Q: Which surface does this minibinder cover on its target, a STAS/SEC14 domain-containing protein from Marinifilaceae?

The target sequence is MKIVIDNDDFCIRVYSNVAYLKVMGMQDEEAAYFFSSAIDQMLEEYSYKDLASVCDLRDLIISSPEIARIINDAIRKLTYQLKFEYNAVIVSPKFGQIVRAYVFSFYLRDTNLNTHVFSREDKAIKWIESKGFCAEGIKMFLMKYQE

The starting binder is MSKKLLLIIILASLHSAAKKLSSSKDSDSEDADYEFFKYAQKLAEIADKLEEDFDEDIDVDIDFNFNFDN

A: Two binder helices cover the target's largely hydrophobic helix from F95 to Y107, while a binder strand pairs with the target strand around V117. All structures and outcomes here are computed, with each verdict resting on a modelled interface and none on an experiment. Mutations are always in the binder. Each variant is built on and compared with the parent, the best design so far, and only an improvement is carried forward.

Q: What does A18L/A44G do? In the binder's first helix, A18 touches the target's Y102 and F106, and in the second, A44 touches G96 and V99.

A: The pair is predicted to be neutral. Leucine also reaches the target's V103, while glycine only grazes its surroundings, so a gain and a loss may cancel.

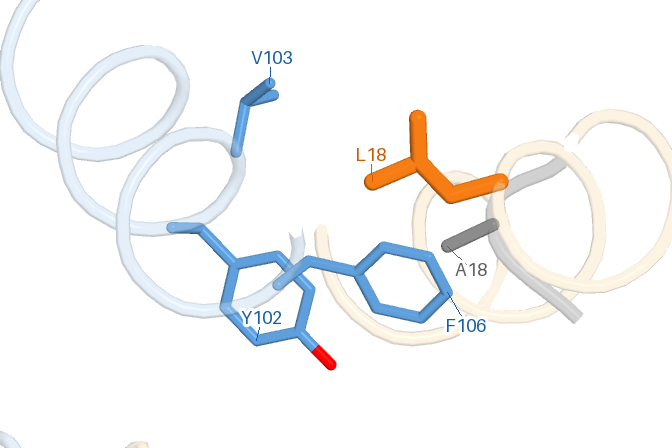
A18L beside the target's Y102, V103 and F106, with the old side chain gray, the new one orange and target residues blue. The close-ups each come from a single predicted structure, whose polar contacts are dashed; the description keeps to bonds found in a majority of the models.

Q: And L6F/F36K? L6, in the first helix, rests on the target's F95, and F36, in the second, on Y102 and F106.

A: This variant is predicted to bind worse. The new phenylalanine still meets F95, but lysine gives up the aromatic contacts and brings positive charge near the target's R109. That makes F36K the likelier cause, though it is not isolated.

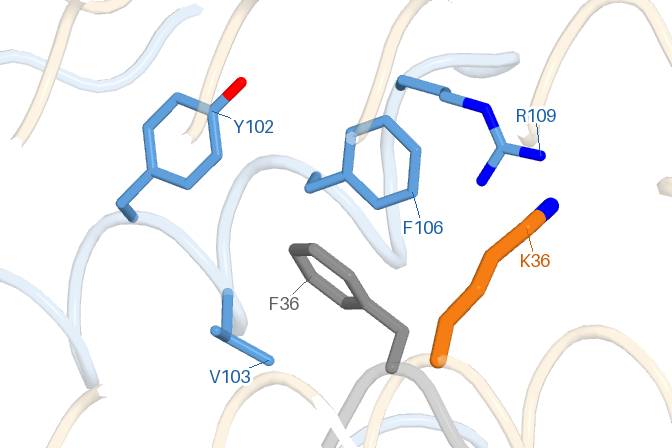
F36K with the target's Y102, V103, F106 and R109.

Q: On the binder strand, D61 hydrogen-bonds to the target's H116 and touches F118, while F64 lies against A101, Y102 and V117. What about D61H/F64Y?

A: Predicted binding is about the same. Histidine keeps both contacts, and tyrosine keeps the ring's contacts while adding a hydrogen bond to the target's I98 backbone. Both seem adequate substitutes.

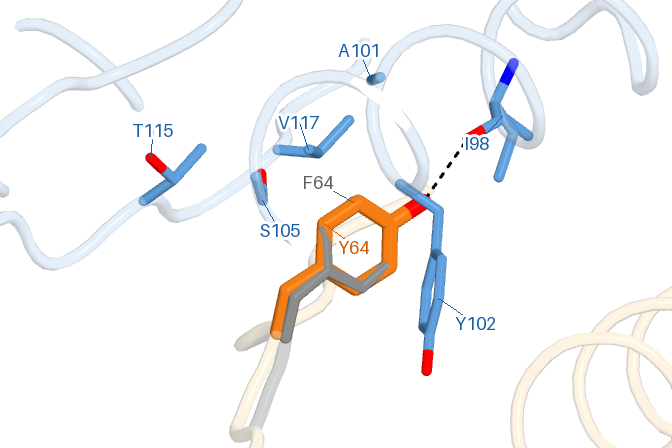
F64Y among the target's I98, A101, Y102, S105, T115 and V117.

Q: How does L14F/F68N fare? L14, in the first helix, contacts the target's V99 and Y102, and F68, in the tail, contacts F106.

A: It is expected neither to help nor to hurt. F14 remains a hydrophobic partner for the target's Y102 and trades V99 for V103. N68 makes no lasting contact, suggesting that the tail's last ring is dispensable.

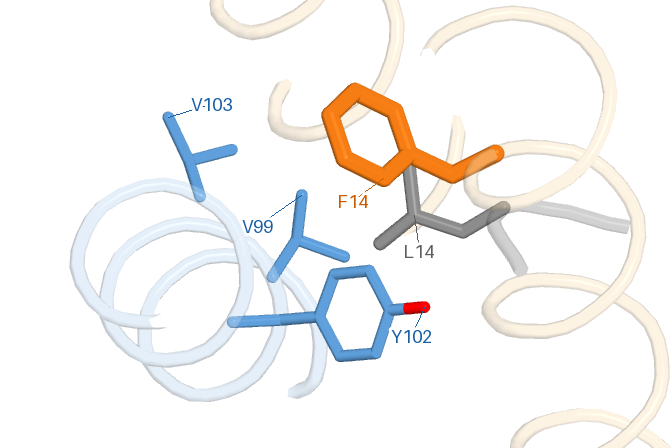
L14F near the target's V99, Y102 and V103.

Q: What of A18M/E51L? A18 sits by the target's Y102 and F106, while E51, in the second helix, touches K94 and F95 and hydrogen-bonds to the F95 backbone.

A: Together they are predicted to diminish binding. Methionine keeps alanine's partners, and leucine still touches F95 but cannot supply the hydrogen bond. Glutamate suits the exposed backbone at the start of a helix, so its removal plausibly contributes.

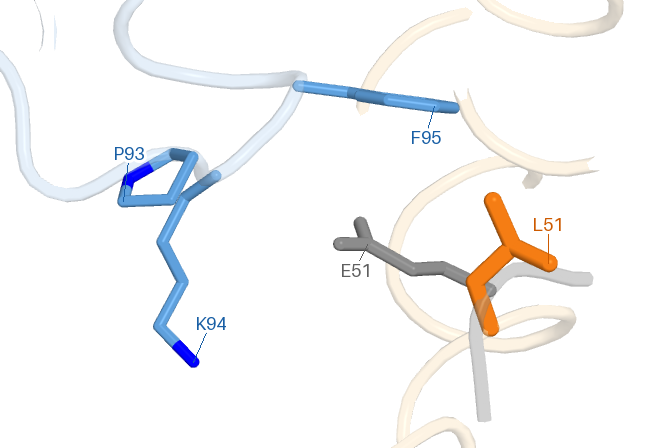
E51L beside the target's P93, K94 and F95.

Q: What happens with L14R alone, at the leucine facing the target's V99 and Y102?

A: It is predicted to be strongly deleterious, and the binder no longer has a reliable modelled placement. Burying a charge in this hydrophobic patch is the likely problem, since phenylalanine was tolerated here.

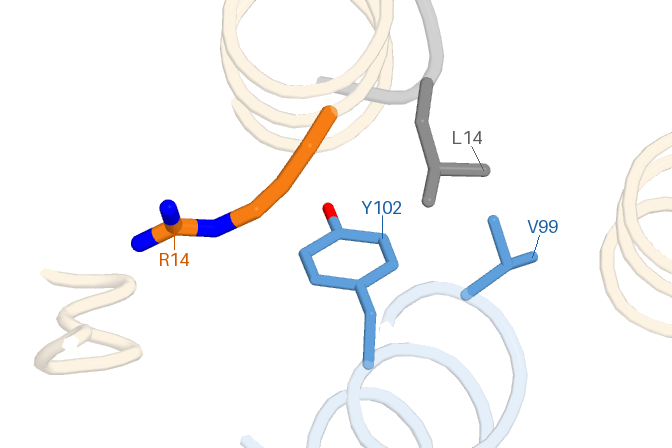
L14R with the target's V99 and Y102.

Q: And L7E/F64Q? L7, in the first helix, touches the target's F95 and I98, and F64 touches A101, Y102 and V117.

A: The predicted effect is neutral. Glutamate retains only F95. Glutamine keeps the ring's neighbours and hydrogen-bonds to the target's S105, which may compensate for the missing aromatic surface.

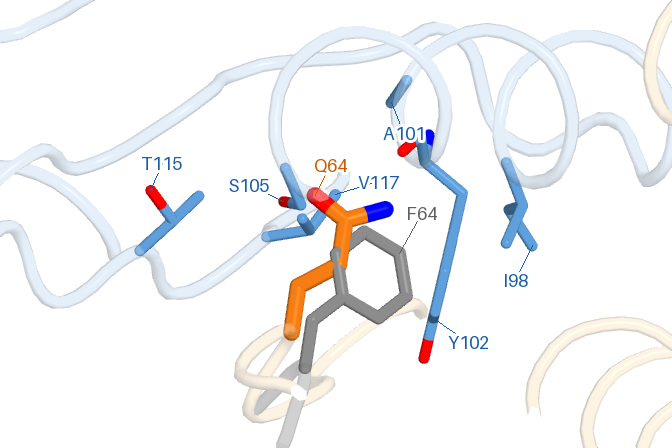
F64Q among the target's I98, A101, Y102, S105, T115 and V117.

Q: D33, in the second helix, touches the target's Y107, and D59, in the loop before the strand, hydrogen-bonds to S119 and forms a salt bridge with K123. What does D33W/D59W do?

A: It leaves predicted binding essentially unchanged. W33 adds the target's V103, and W59 swaps its polar partners for P93 and F95. The binder's D61 takes over the K123 salt bridge, perhaps cushioning the change.

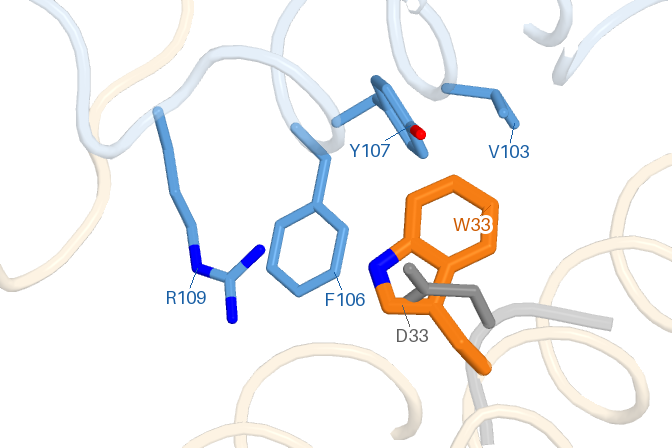
D33W near the target's V103, F106, Y107 and R109.

Q: What about I62V, where the binder strand makes a backbone hydrogen bond with the target's V117?

A: This is a better predicted binder and becomes the parent. Valine keeps that bond and also nestles against V117. The binder's F64 gains a backbone bond to the target's T115, and D61 a salt bridge with K123. The smaller, still β-branched side chain may let the strands pair more closely.

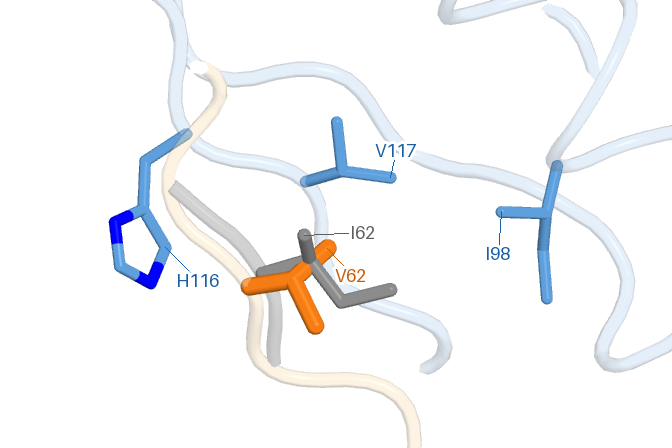
I62V beside the target's I98, H116 and V117.

Q: How about S22T/A32G? S22, in the first helix, hydrogen-bonds to the target's R109, and A32, in the second, just brushes F106 and R109.

A: The pair is expected to hurt. Threonine touches F106 and R109 without the hydrogen bond, and glycine has no steady partner. Both also favor a helix less than many residues do, and either could be responsible.

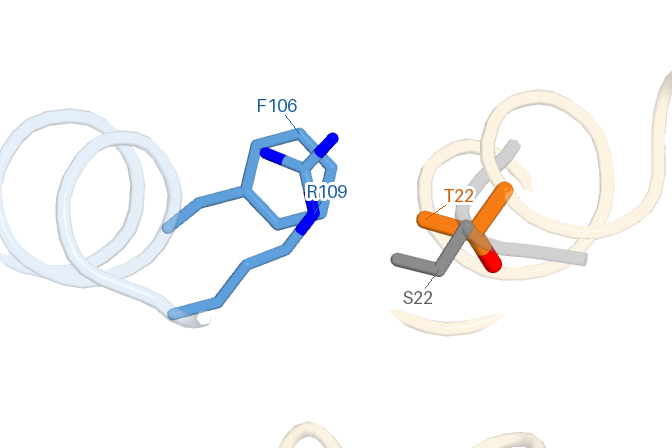
S22T with the target's F106 and R109.

Q: And L14M/F36N? L14 meets the target's V99 and Y102, and F36 now spans Y102, V103 and F106.

A: That is a poorer predicted binder. Methionine preserves leucine's contacts, whereas asparagine retains only F106. As with F36K, losing the ring is the probable cost, although both variants include another mutation.

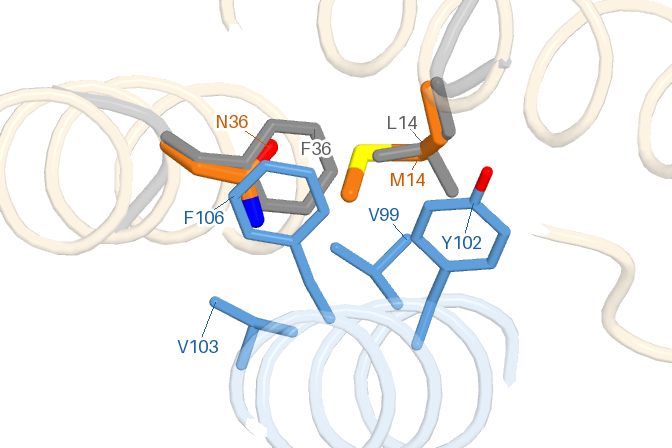
F36N and L14M facing the target's V99, Y102, V103 and F106.

Q: What does A18P/E51D do? A18 now touches the target's F106, and E51 still contacts K94 and F95, bonding to the latter's backbone.

A: It is predicted to bind far worse. Proline still touches F106, and aspartate keeps glutamate's contacts and adds a bond to the G96 backbone, so these contacts do not explain the drop. Proline lacks the amide hydrogen a helix needs and may distort the first helix.

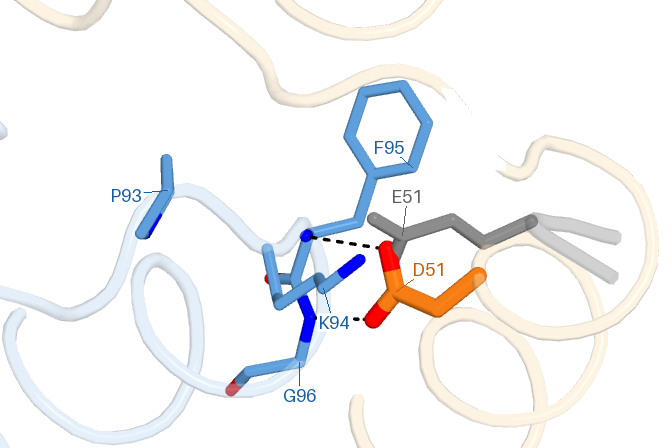
E51D beside the target's P93, K94, F95 and G96.

Q: Just before the binder strand, V60 touches the target's P93, I98, V117 and S119, and its backbone bonds to S119. What about V60T?

A: The mutation is predicted to be severely deleterious. Threonine keeps a backbone bond to S119 but loses the hydrophobic contacts. The binder's V62 now pairs with S119, suggesting that the strand slips. Despite threonine's similar shape, its hydroxyl probably suits this nonpolar spot badly.

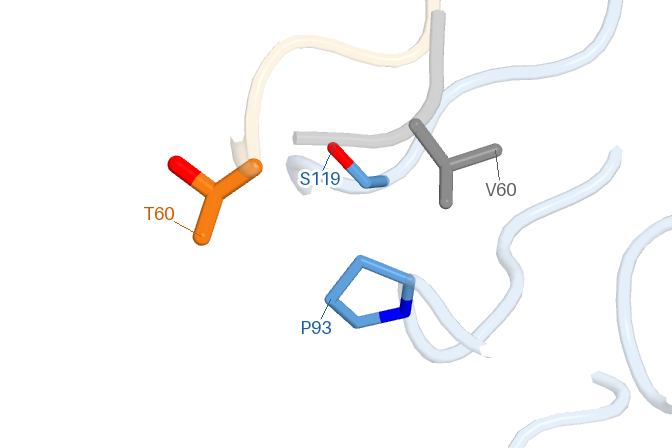
V60T near the target's P93 and S119, with the old binder overlaid on the new pose.

Q: And L7A/D61N? L7 contacts the target's F95 and I98, while D61 engages H116, F118 and, through a salt bridge, K123.

A: These are predicted to diminish binding. Alanine loses I98, and asparagine keeps H116 and F118 but loses the salt bridge. The cause is uncertain, because neutral variants of the earlier parent also lost that I98 contact or replaced this aspartate.

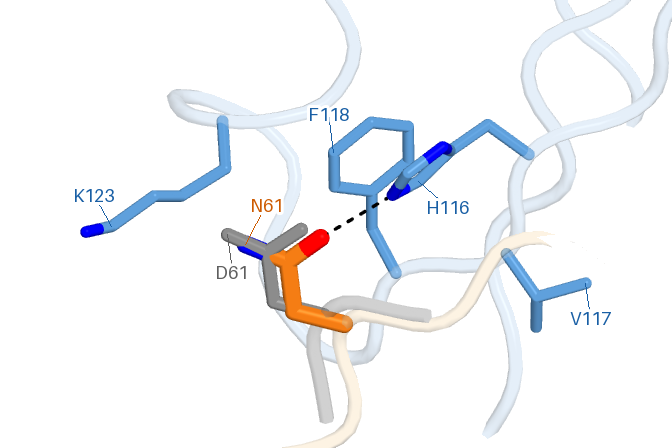
D61N with the target's H116, V117, F118 and K123.

Q: In the second helix, A44 touches the target's V99, and D48 hydrogen-bonds to the G96 backbone. How does A44L/D48E fare?

A: It is predicted to boost binding, and both mutations join the parent. Leucine spreads over the target's G96, V99 and R100, apparently filling space that alanine leaves open. The longer glutamate touches G96 and forms a salt bridge with R100.

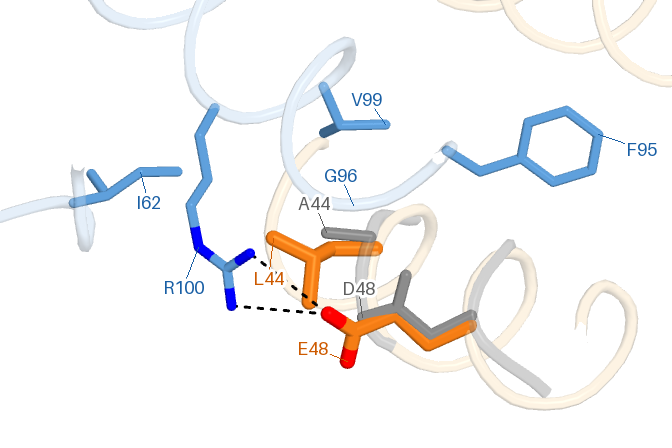
A44L and D48E near the target's I62, F95, G96, V99 and R100.

Q: What does E48N do, at the glutamate that touches the target's G96 and pairs with R100?

A: It is predicted to be neutral. Asparagine loses the salt bridge and only skims G96. The bridge thus appears unnecessary, pointing to L44 as the likelier source of the preceding gain.

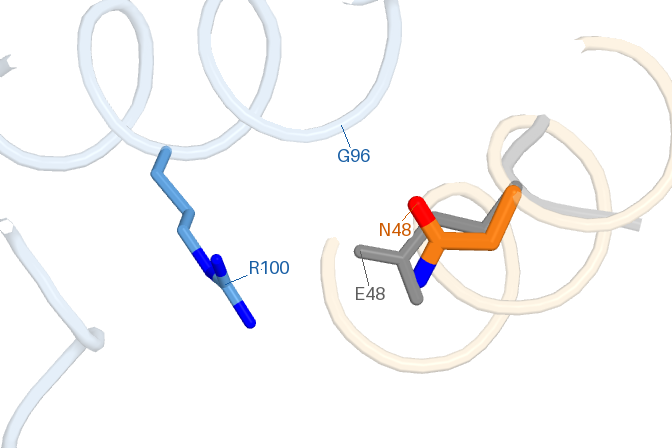
E48N beside the target's G96 and R100.

Q: And A32I/I58V? A32 lightly brushes the target's F106 and R109, as the binder loop's I58 does P93, F95 and S119.

A: The combination is predicted to be beneficial and becomes the parent. Isoleucine settles against the target's F106, valine stays peripheral, and the binder's S29 gains a hydrogen bond to R109. Better coverage of F106 is a plausible reason, though neither mutation is tested alone.

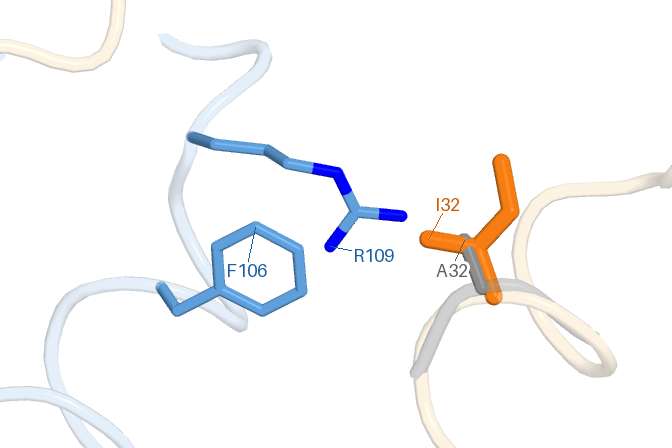
A32I with the target's F106 and R109.

Q: What about K3Y/F54Y? K3, in the first helix, hydrogen-bonds to the target's P93 backbone and touches F95, which F54 also contacts from the loop after the second helix.

A: The variant is predicted to bind worse. Y3 keeps lysine's interactions and also lies against P93, but Y54 has little contact with F95. A looser enclosure of that ring may be the cost, and either tyrosine could cause it.

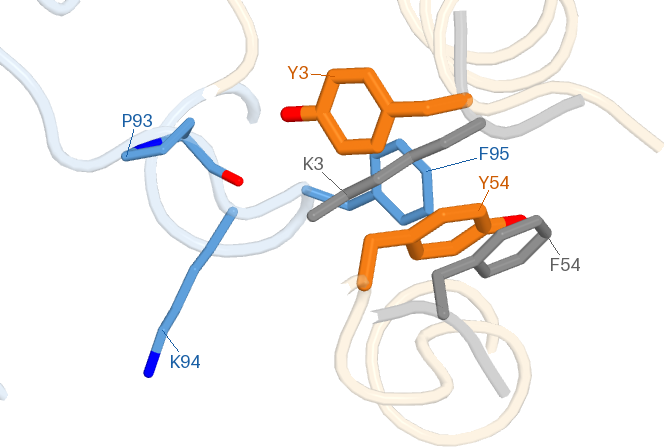
K3Y and F54Y around the target's P93, K94 and F95.

Q: And H15N/F64M? H15, in the first helix, now only grazes the target's Y102, while F64 contacts A101, Y102, S105, T115 and V117.

A: This pair is expected to hurt. Asparagine gains hydrogen bonds to Y102, while methionine loses A101 but keeps the backbone bond to T115. A poorer fit at position 64 is possible, but glutamine was tolerated there, so the missing ring alone is no clear explanation.

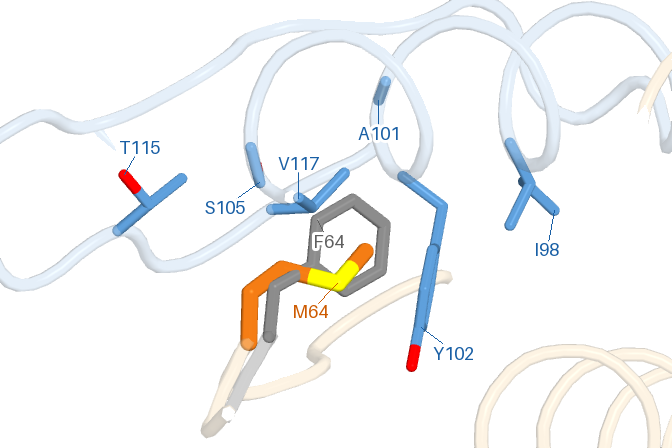
F64M among the target's I98, A101, Y102, S105, T115 and V117.

Q: Which design is best overall?

A: The one carrying A32I/A44L/D48E/I58V/I62V. It is predicted to bind far better than the start, with a confidently modelled interface.

Its sequence is MSKKLLLIIILASLHSAAKKLSSSKDSDSEDIDYEFFKYAQKLLEIAEKLEEDFDEDVDVDVDFNFNFDN

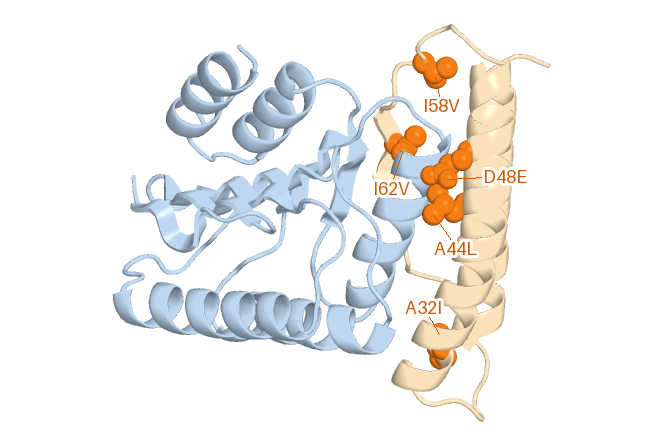
The final complex, with the target pale blue, the binder pale orange and side chains that differ from the start as orange spheres.

Q: What does this target want from a binder?

A: The predictions favor hydrophobic coverage of its helix, together with close strand pairing. The clearest needs are a nonpolar residue at binder position 14, over the target's V99 and Y102, and valine at binder positions 60 and 62, beside the target's V117. With less certainty, they favor an aromatic ring at 36, leucine at 44 and isoleucine at 32, covering the target from G96 to F106. They also favor keeping the target's F95 enclosed, with the binder's F54 against its ring and E51 bonded to its backbone.

Charged side chains at binder positions 48 and 59 look replaceable, as does the ring at 68, and position 64 accepts tyrosine or glutamine in the combinations tried. The predictions argue most strongly against arginine at 14 and threonine at 60. Proline within the first helix and lysine or asparagine at 36 also look worth avoiding, though each appears only alongside another mutation.